# A helical minibinder against a Fusarium cell wall galactomannoprotein

The binder covered a mostly helical face of the Fusarium cell wall galactomannoprotein, a hydrophobic patch bordered by charged side chains and a loop. Its own 90 residues met that surface through their second and third helices.

Target sequence: MRFSLNFVLLGAASVANAFISPSQLIRGIDDLIHKTEDLIKPAGQLSISNAPSLILGSGPFFEVITGLRDVTRLTTDIGGSLSGATKGTFEGKDGDQIVASVKKLSDTFGNLLDAFLEKADIFGEIPFVGAPFRIAIALTKHAFQEFTGTIIDTLSGQQANDARSSVQSVDGKFSRTITITEN

Starting binder: LKRDELERRMKFFKRFIERELAADELFPGDNGSIKRRPLRLFLSMIDFILDALDRDRERDRDRDRDDDDEMFRELFEDFVEQFDKFMALA

Backbone model:
Amino acid sequence: MRFSLNFVLLGAASVANAFISPSQLIRGIDDLIHKTEDLIKPAGQLSISNAPSLILGSGPFFEVITGLRDVTRLTTDIGGSLSGATKGTFEGKDGDQIVASVKKLSDTFGNLLDAFLEKADIFGEIPFVGAPFRIAIALTKHAFQEFTGTIIDTLSGQQANDARSSVQSVDGKFSRTITITEN
Amino acid sequence: LKRDELERRMKFFKRFIERELAADELFPGDNGSIKRRPLRLFLSMIDFILDALDRDRERDRDRDRDDDDEMFRELFEDFVEQFDKFMALA
């Protein structure tokens, strides 16, 4: 426990043959939640007036795109630490805590996607921001679905169903966000 | 198109962008010249795709691979299209 959450993330690939503990997984998800929450403010700052800053490699659009890359890297690193885990690996109280963490993560991604969806007008007005943003969101969706699918595979019964329900609540928002960038 | 070939094409494209960005640094004058700033965006984009592809390969064991390969191909095609638009305008 003396090592930070960064140690857990940096060591994920090196310990791929062993399951991380439930508490290590929950702390990794908490770090992912914080990284994702940090993007909500710049997502809310997206505007037609600051869209050209993306071409200059600055501003809220650039911050969101690079932040999504960081979120995706972290998501994949945590997921790698679950290599070899199977159904029933997490159950009981540990499973309940993991389900709660997945729900909070899903809610956080939902909030971020809501912020993007509130900015739909920008993608119709500024064509050069669509493709970079769509690429970033598609890669993030892929990593999220792979990660949460891996977690659900470690759960069983009602815990798996609850986690799946939380994840599914976000899928439509990912799809709609990608759609508003497709022009 | 096989995943290894797609990755090789993306890495070749990345090296091209890196060379163009370095060349912009050799010219006197403009902090933030338009052609240098867009190249940093494209470098960030190709790095994002490559990083995701490399990490997905480490976990790729089964049939989900075909769907993932199509996704990465589509994203690279979107990237190339955007880059071509940039080069036509520059």

All structures and changes in binding described here came from computation, and none was measured at the bench.

## K2T+R37G+P38H+D54E

Binder R37 lay against target L56, and P38 against target I55, while K2 and D54 had no stable partners. Predicted affinity was higher, and this became the working design.

H38 hydrogen-bonded to the target's P127 backbone and packed against F128, whereas G37 only grazed the surface. Binder R40 also picked up target I55 and F62. The new hold on the loop may have helped, although no mutation was tested separately.

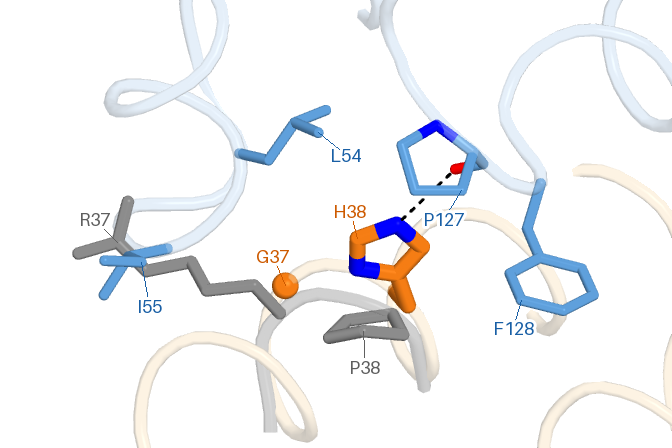
P38H and R37G near target L54, I55, P127 and F128, with the old binder laid onto the new pose, old side chains gray, new ones orange and target residues blue. In every panel, a dashed line is a polar contact in that particular model; the text counts only contacts that most of the models share.

## A52V

Binder A52 rested on target L139. Valine gave higher predicted affinity and was kept. It met the same leucine, so its extra methyl groups probably filled out an existing hydrophobic contact.

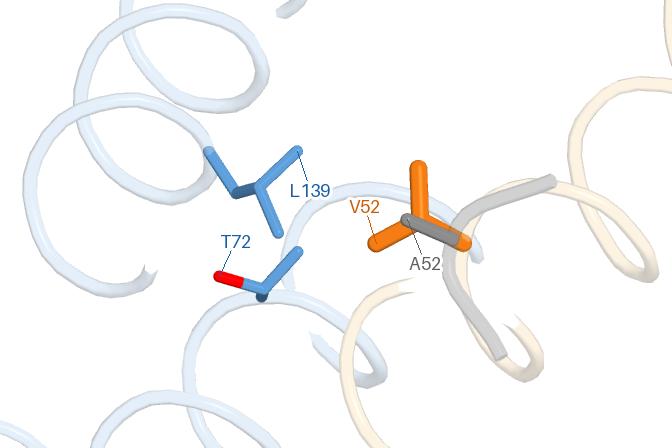
A52V beside target T72 and L139.

## L41E+F42W+R59V+D78M

Binder L41 sat among target L54, F62, V129 and P132. F42 also touched target P132, R59 hydrogen-bonded to the backbone of target T76, and D78 paired with target R134.

Predicted affinity was far lower, and the mutations were dropped. The binder could not be placed reliably. Burying a glutamate and losing a salt bridge were both plausible causes.

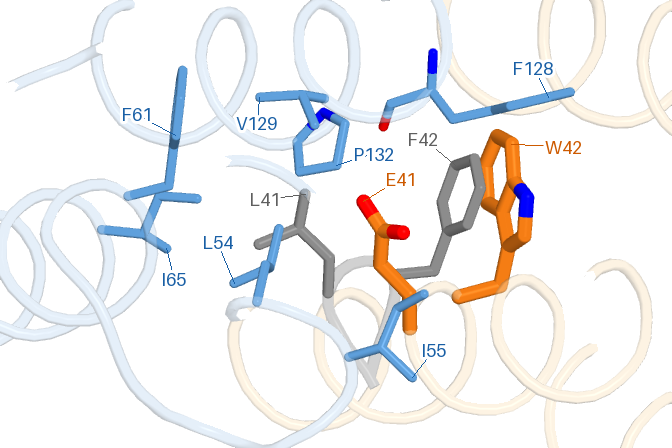
L41E and F42W with target L54, F128, V129 and P132.

## D51N+D78R+F86K

Binder D51 and D78 formed salt bridges with target R73 and R134, and F86 leaned on target F128. The design was discarded with far lower predicted affinity. No dependable pose emerged, but removing two acids and adding two bases probably suited this arginine-bearing surface poorly.

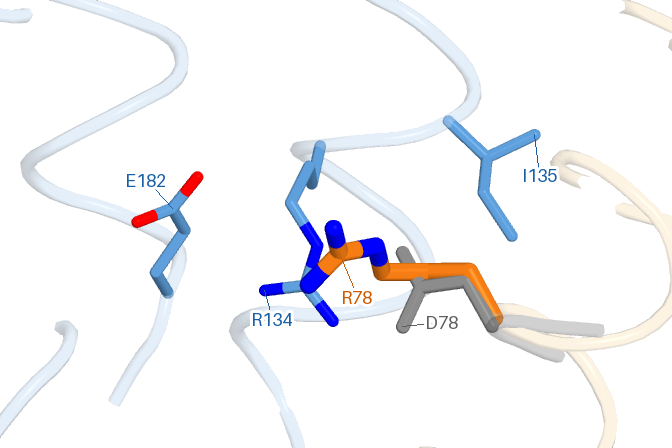
D78R, laid onto the earlier design's pose, near target R134, I135 and E182.

## M45T+R57T+D68N

Binder M45 covered target P132 and I135, and R57 had no lasting contact. D68 hydrogen-bonded to target H142 but lay near the target's acidic E146. With predicted affinity higher, all three mutations were carried forward.

T45 kept the methionine's partners, and N68 still touched target H142. Relief of charge repulsion was a reasonable explanation, though not an isolated one.

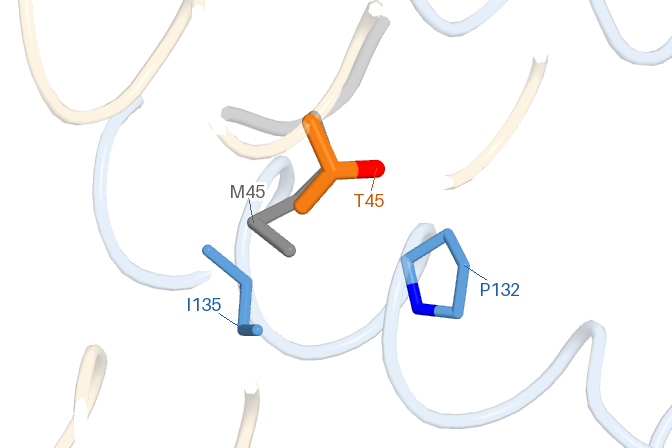
M45T beside target P132 and I135.

## S44L+L75H+F79L

Binder S44 scarcely reached target F62 and I65. L75 lay across target I135, A138 and L139, and F79 shared that isoleucine. The combination had higher predicted affinity and became the working design.

L44 now packed against target F62 and I65, H75 retained target I135 and L139, and L79 kept its partner. Putting leucine in place of a small polar residue facing hydrophobic ones seemed the likeliest contribution.

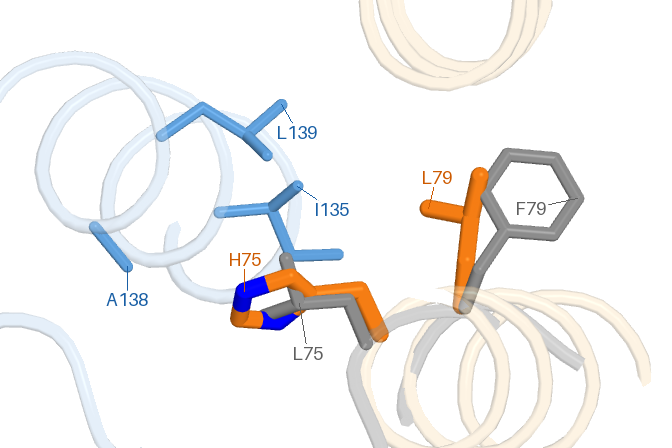
L75H and F79L with target I135, A138 and L139.

## D51N+V52F+L79Y

Binder D51 paired with target R73, while V52 and L79 touched target L139 and I135. Predicted affinity came out far lower, so the working design stood.

N51 lost the salt bridge. F52 spread to target T72 and H142, and Y79 to target A131 and P132, but binder T45 and H75 left target I135. The lost charge pair, crowding by the rings, or both could have been responsible.

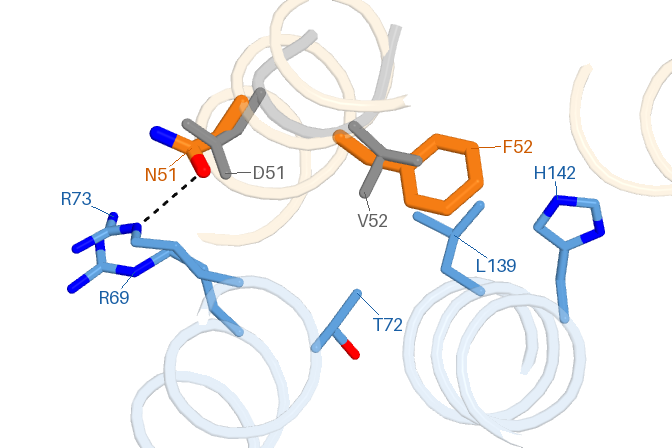
V52F and D51N among target R69, T72, R73, L139 and H142.

## S33K

Binder S33 only brushed target I55. Lysine left predicted affinity about the same and was not adopted. It grazed target L56 instead, suggesting a position too peripheral to matter much.

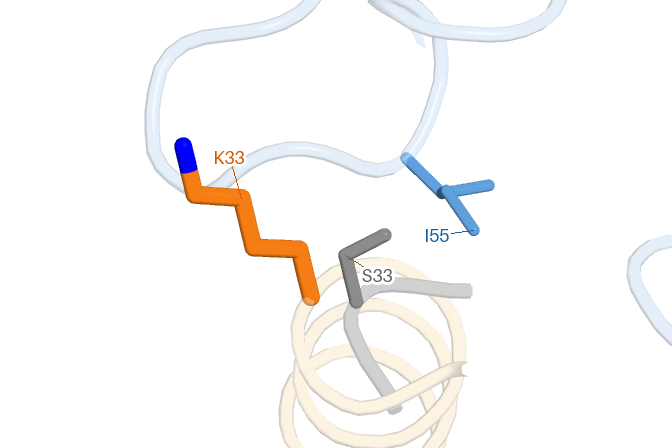
S33K near target I55.

## F48V+I49Q+N68A+F72Q

Binder F48 nestled among target L68, R69, T72, A136 and L139, and I49 touched target I135. N68 and F72 made only glancing contacts. This set gave far lower predicted affinity and was rejected.

V48 reached only target R69, while Q49 still met target I135. Emptying the phenylalanine's pocket was probably the main cost.

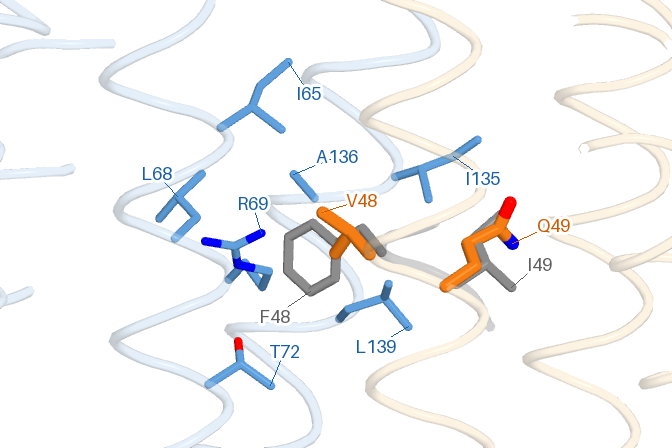
F48V and I49Q with target L68, R69, T72, I135, A136 and L139.

## R55A+Q82T+F86V

Binder R55 bridged to target D77 but also lay near target R73. Q82 and F86 touched target A131 and F128, respectively. Predicted affinity hardly moved, and nothing was carried forward.

A55 settled on target T76, and T82 and V86 both touched target F128. Losing an attraction and a repulsion together may have evened out.

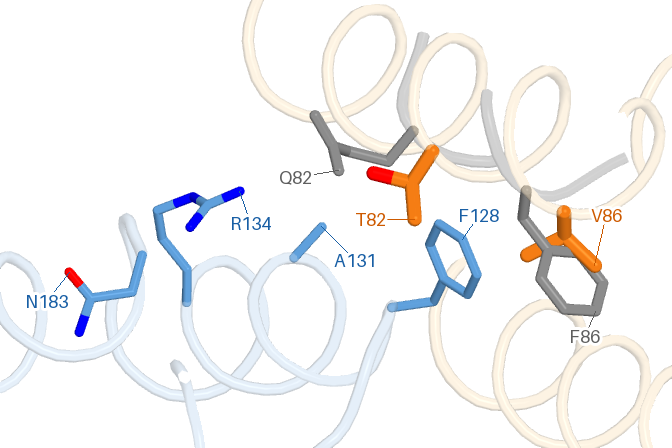
Q82T and F86V near target F128, A131 and R134.

## F48S+N68D+F86Q

Binder F48 filled its pocket, N68 skimmed target H142 and E146, and F86 rested on target F128. Predicted affinity was lower, and the design was set aside.

The pose shifted, S48 and Q86 made only faint contact, and D68 put an acid back beside target E146. Lost hydrophobic packing and renewed repulsion could each have contributed.

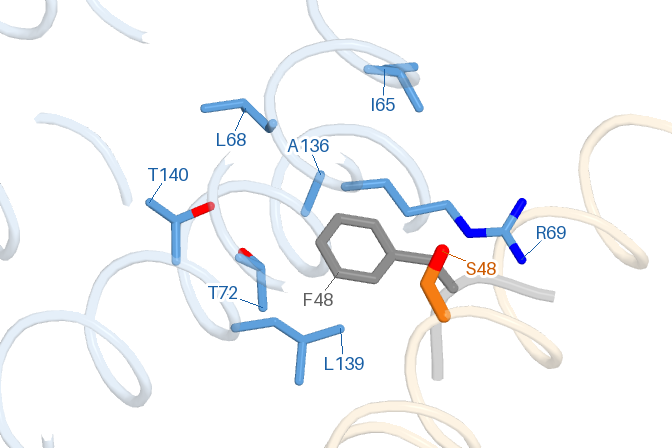
F48S among target L68, R69, T72, A136 and L139.

## R55F+D78E+K85E

Binder R55 and D78 paired with target D77 and R134, and K85 lay on target F128. Predicted affinity was essentially unchanged, leaving the working design in place.

F55 packed against target T76, and E85 largely withdrew from target F128. E78 preserved its salt bridge, suggesting that either acid could serve there.

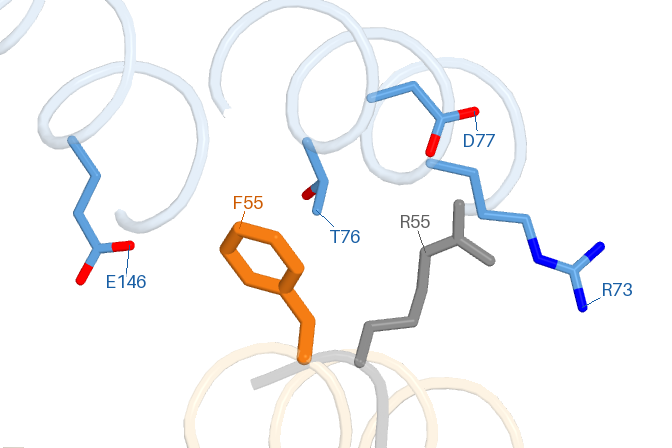
R55F with target R73, T76, D77 and E146.

## F42N

Binder F42 made only marginal contact with target F128. Asparagine gave similar predicted affinity and was not kept. N42 had no consistent partner, so the ring had apparently contributed little.

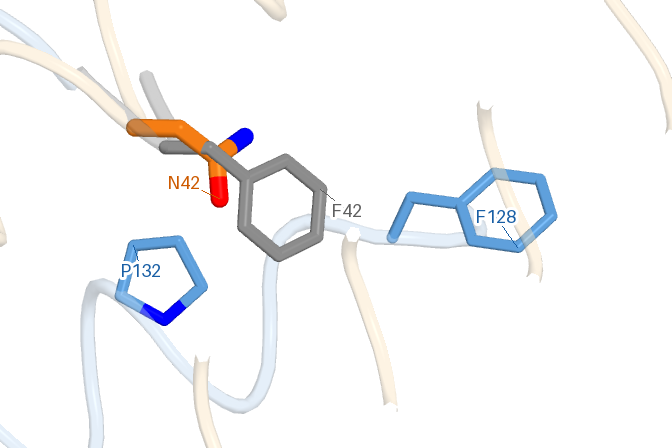
F42N near target F128 and P132.

## S33Y+I49V+R55K+F86M

Binder S33 grazed target I55, while I49, R55 and F86 engaged target I135, D77 and F128, respectively. Predicted affinity stayed level, and the working design was retained.

Y33 packed against target I55, and V49 switched to target L139. K55 kept the salt bridge and M86 the loop contact, so these were probably near-equivalent exchanges.

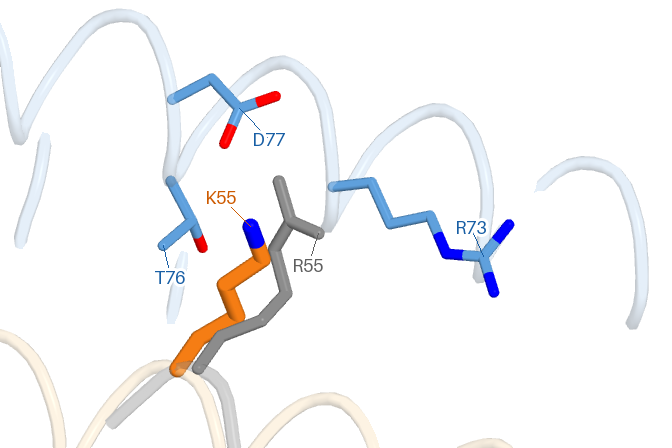
R55K beside target R73, T76 and D77.

## L41F+V52E+R61H+F86L

Binder L41 touched target F62, V129 and P132, while V52 and F86 met target L139 and F128. R61 had no regular partner. The result was lower predicted affinity, and the mutations were dropped.

F41 reached further, adding target L54, F61, I65 and F133. E52 hydrogen-bonded to target T76 but placed a charge against target L139. That mismatch may have outweighed the added packing, or the larger ring may itself have fitted poorly.

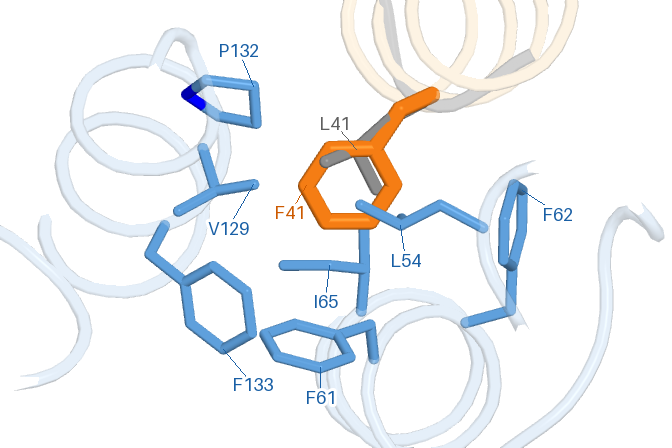
L41F among target L54, F61, F62, I65, V129, P132 and F133.

## R59Y+D62K+L89A

Binder R59 formed a salt bridge with target E146, L89 touched target F128, and D62 had no steady contact. No appreciable change in predicted affinity followed, and the set was not adopted.

Y59 met target T76 and G80 and hydrogen-bonded to target D77, perhaps compensating for the lost bridge. A89 still reached target F128, and K62 remained unengaged.

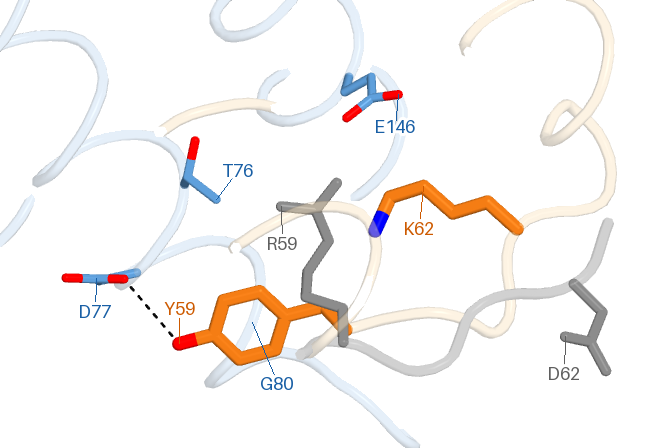
R59Y and D62K with target T76, D77, G80 and E146.

## The final design

The best design carried K2T+R37G+P38H+S44L+M45T+A52V+D54E+R57T+D68N+L75H+F79L. Its predicted affinity was far higher than the starting binder's, and its interface was modelled with confidence.

Final binder: LTRDELERRMKFFKRFIERELAADELFPGDNGSIKRGHLRLFLLTIDFILDVLERDTERDRDRDRDDNDEMFREHFEDLVEQFDKFMALA

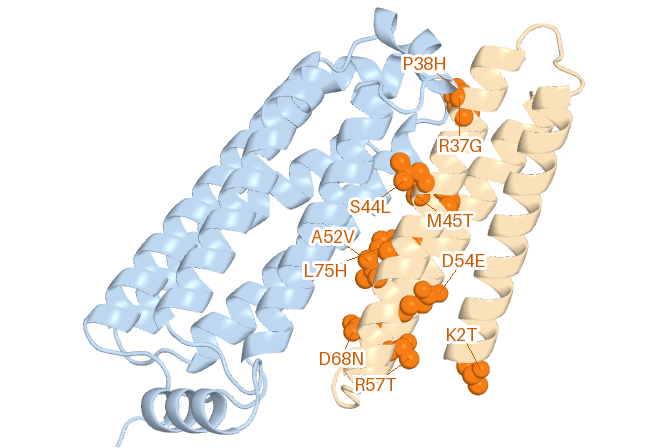
The final complex, with the target pale blue, the binder pale orange and side chains that differ from the start as orange spheres.

## What this target wants from a binder

The predictions favored a hydrophobic stripe along the binder's second helix: leucines at 41 and 44 against target F62, phenylalanine at 48 between target L68 and L139, and valine at 52. Only A52V was shown to help alone, but both designs that shrank F48 had lower predicted affinity. Binder T45, I49, H75 and L79 covered target I135, while H38 held the target's loop.

Around that core, the predictions favored acids at binder 51 and 78, facing target R73 and R134, and a neutral residue at 68 near target E146. Binder positions 33, 42, 55 and 59 tolerated change. On the evidence of combined mutations, the things to avoid were a small residue at binder 48, an acid or a bulky ring at 41 or 52, and loss of the negative charge at 51 or 78.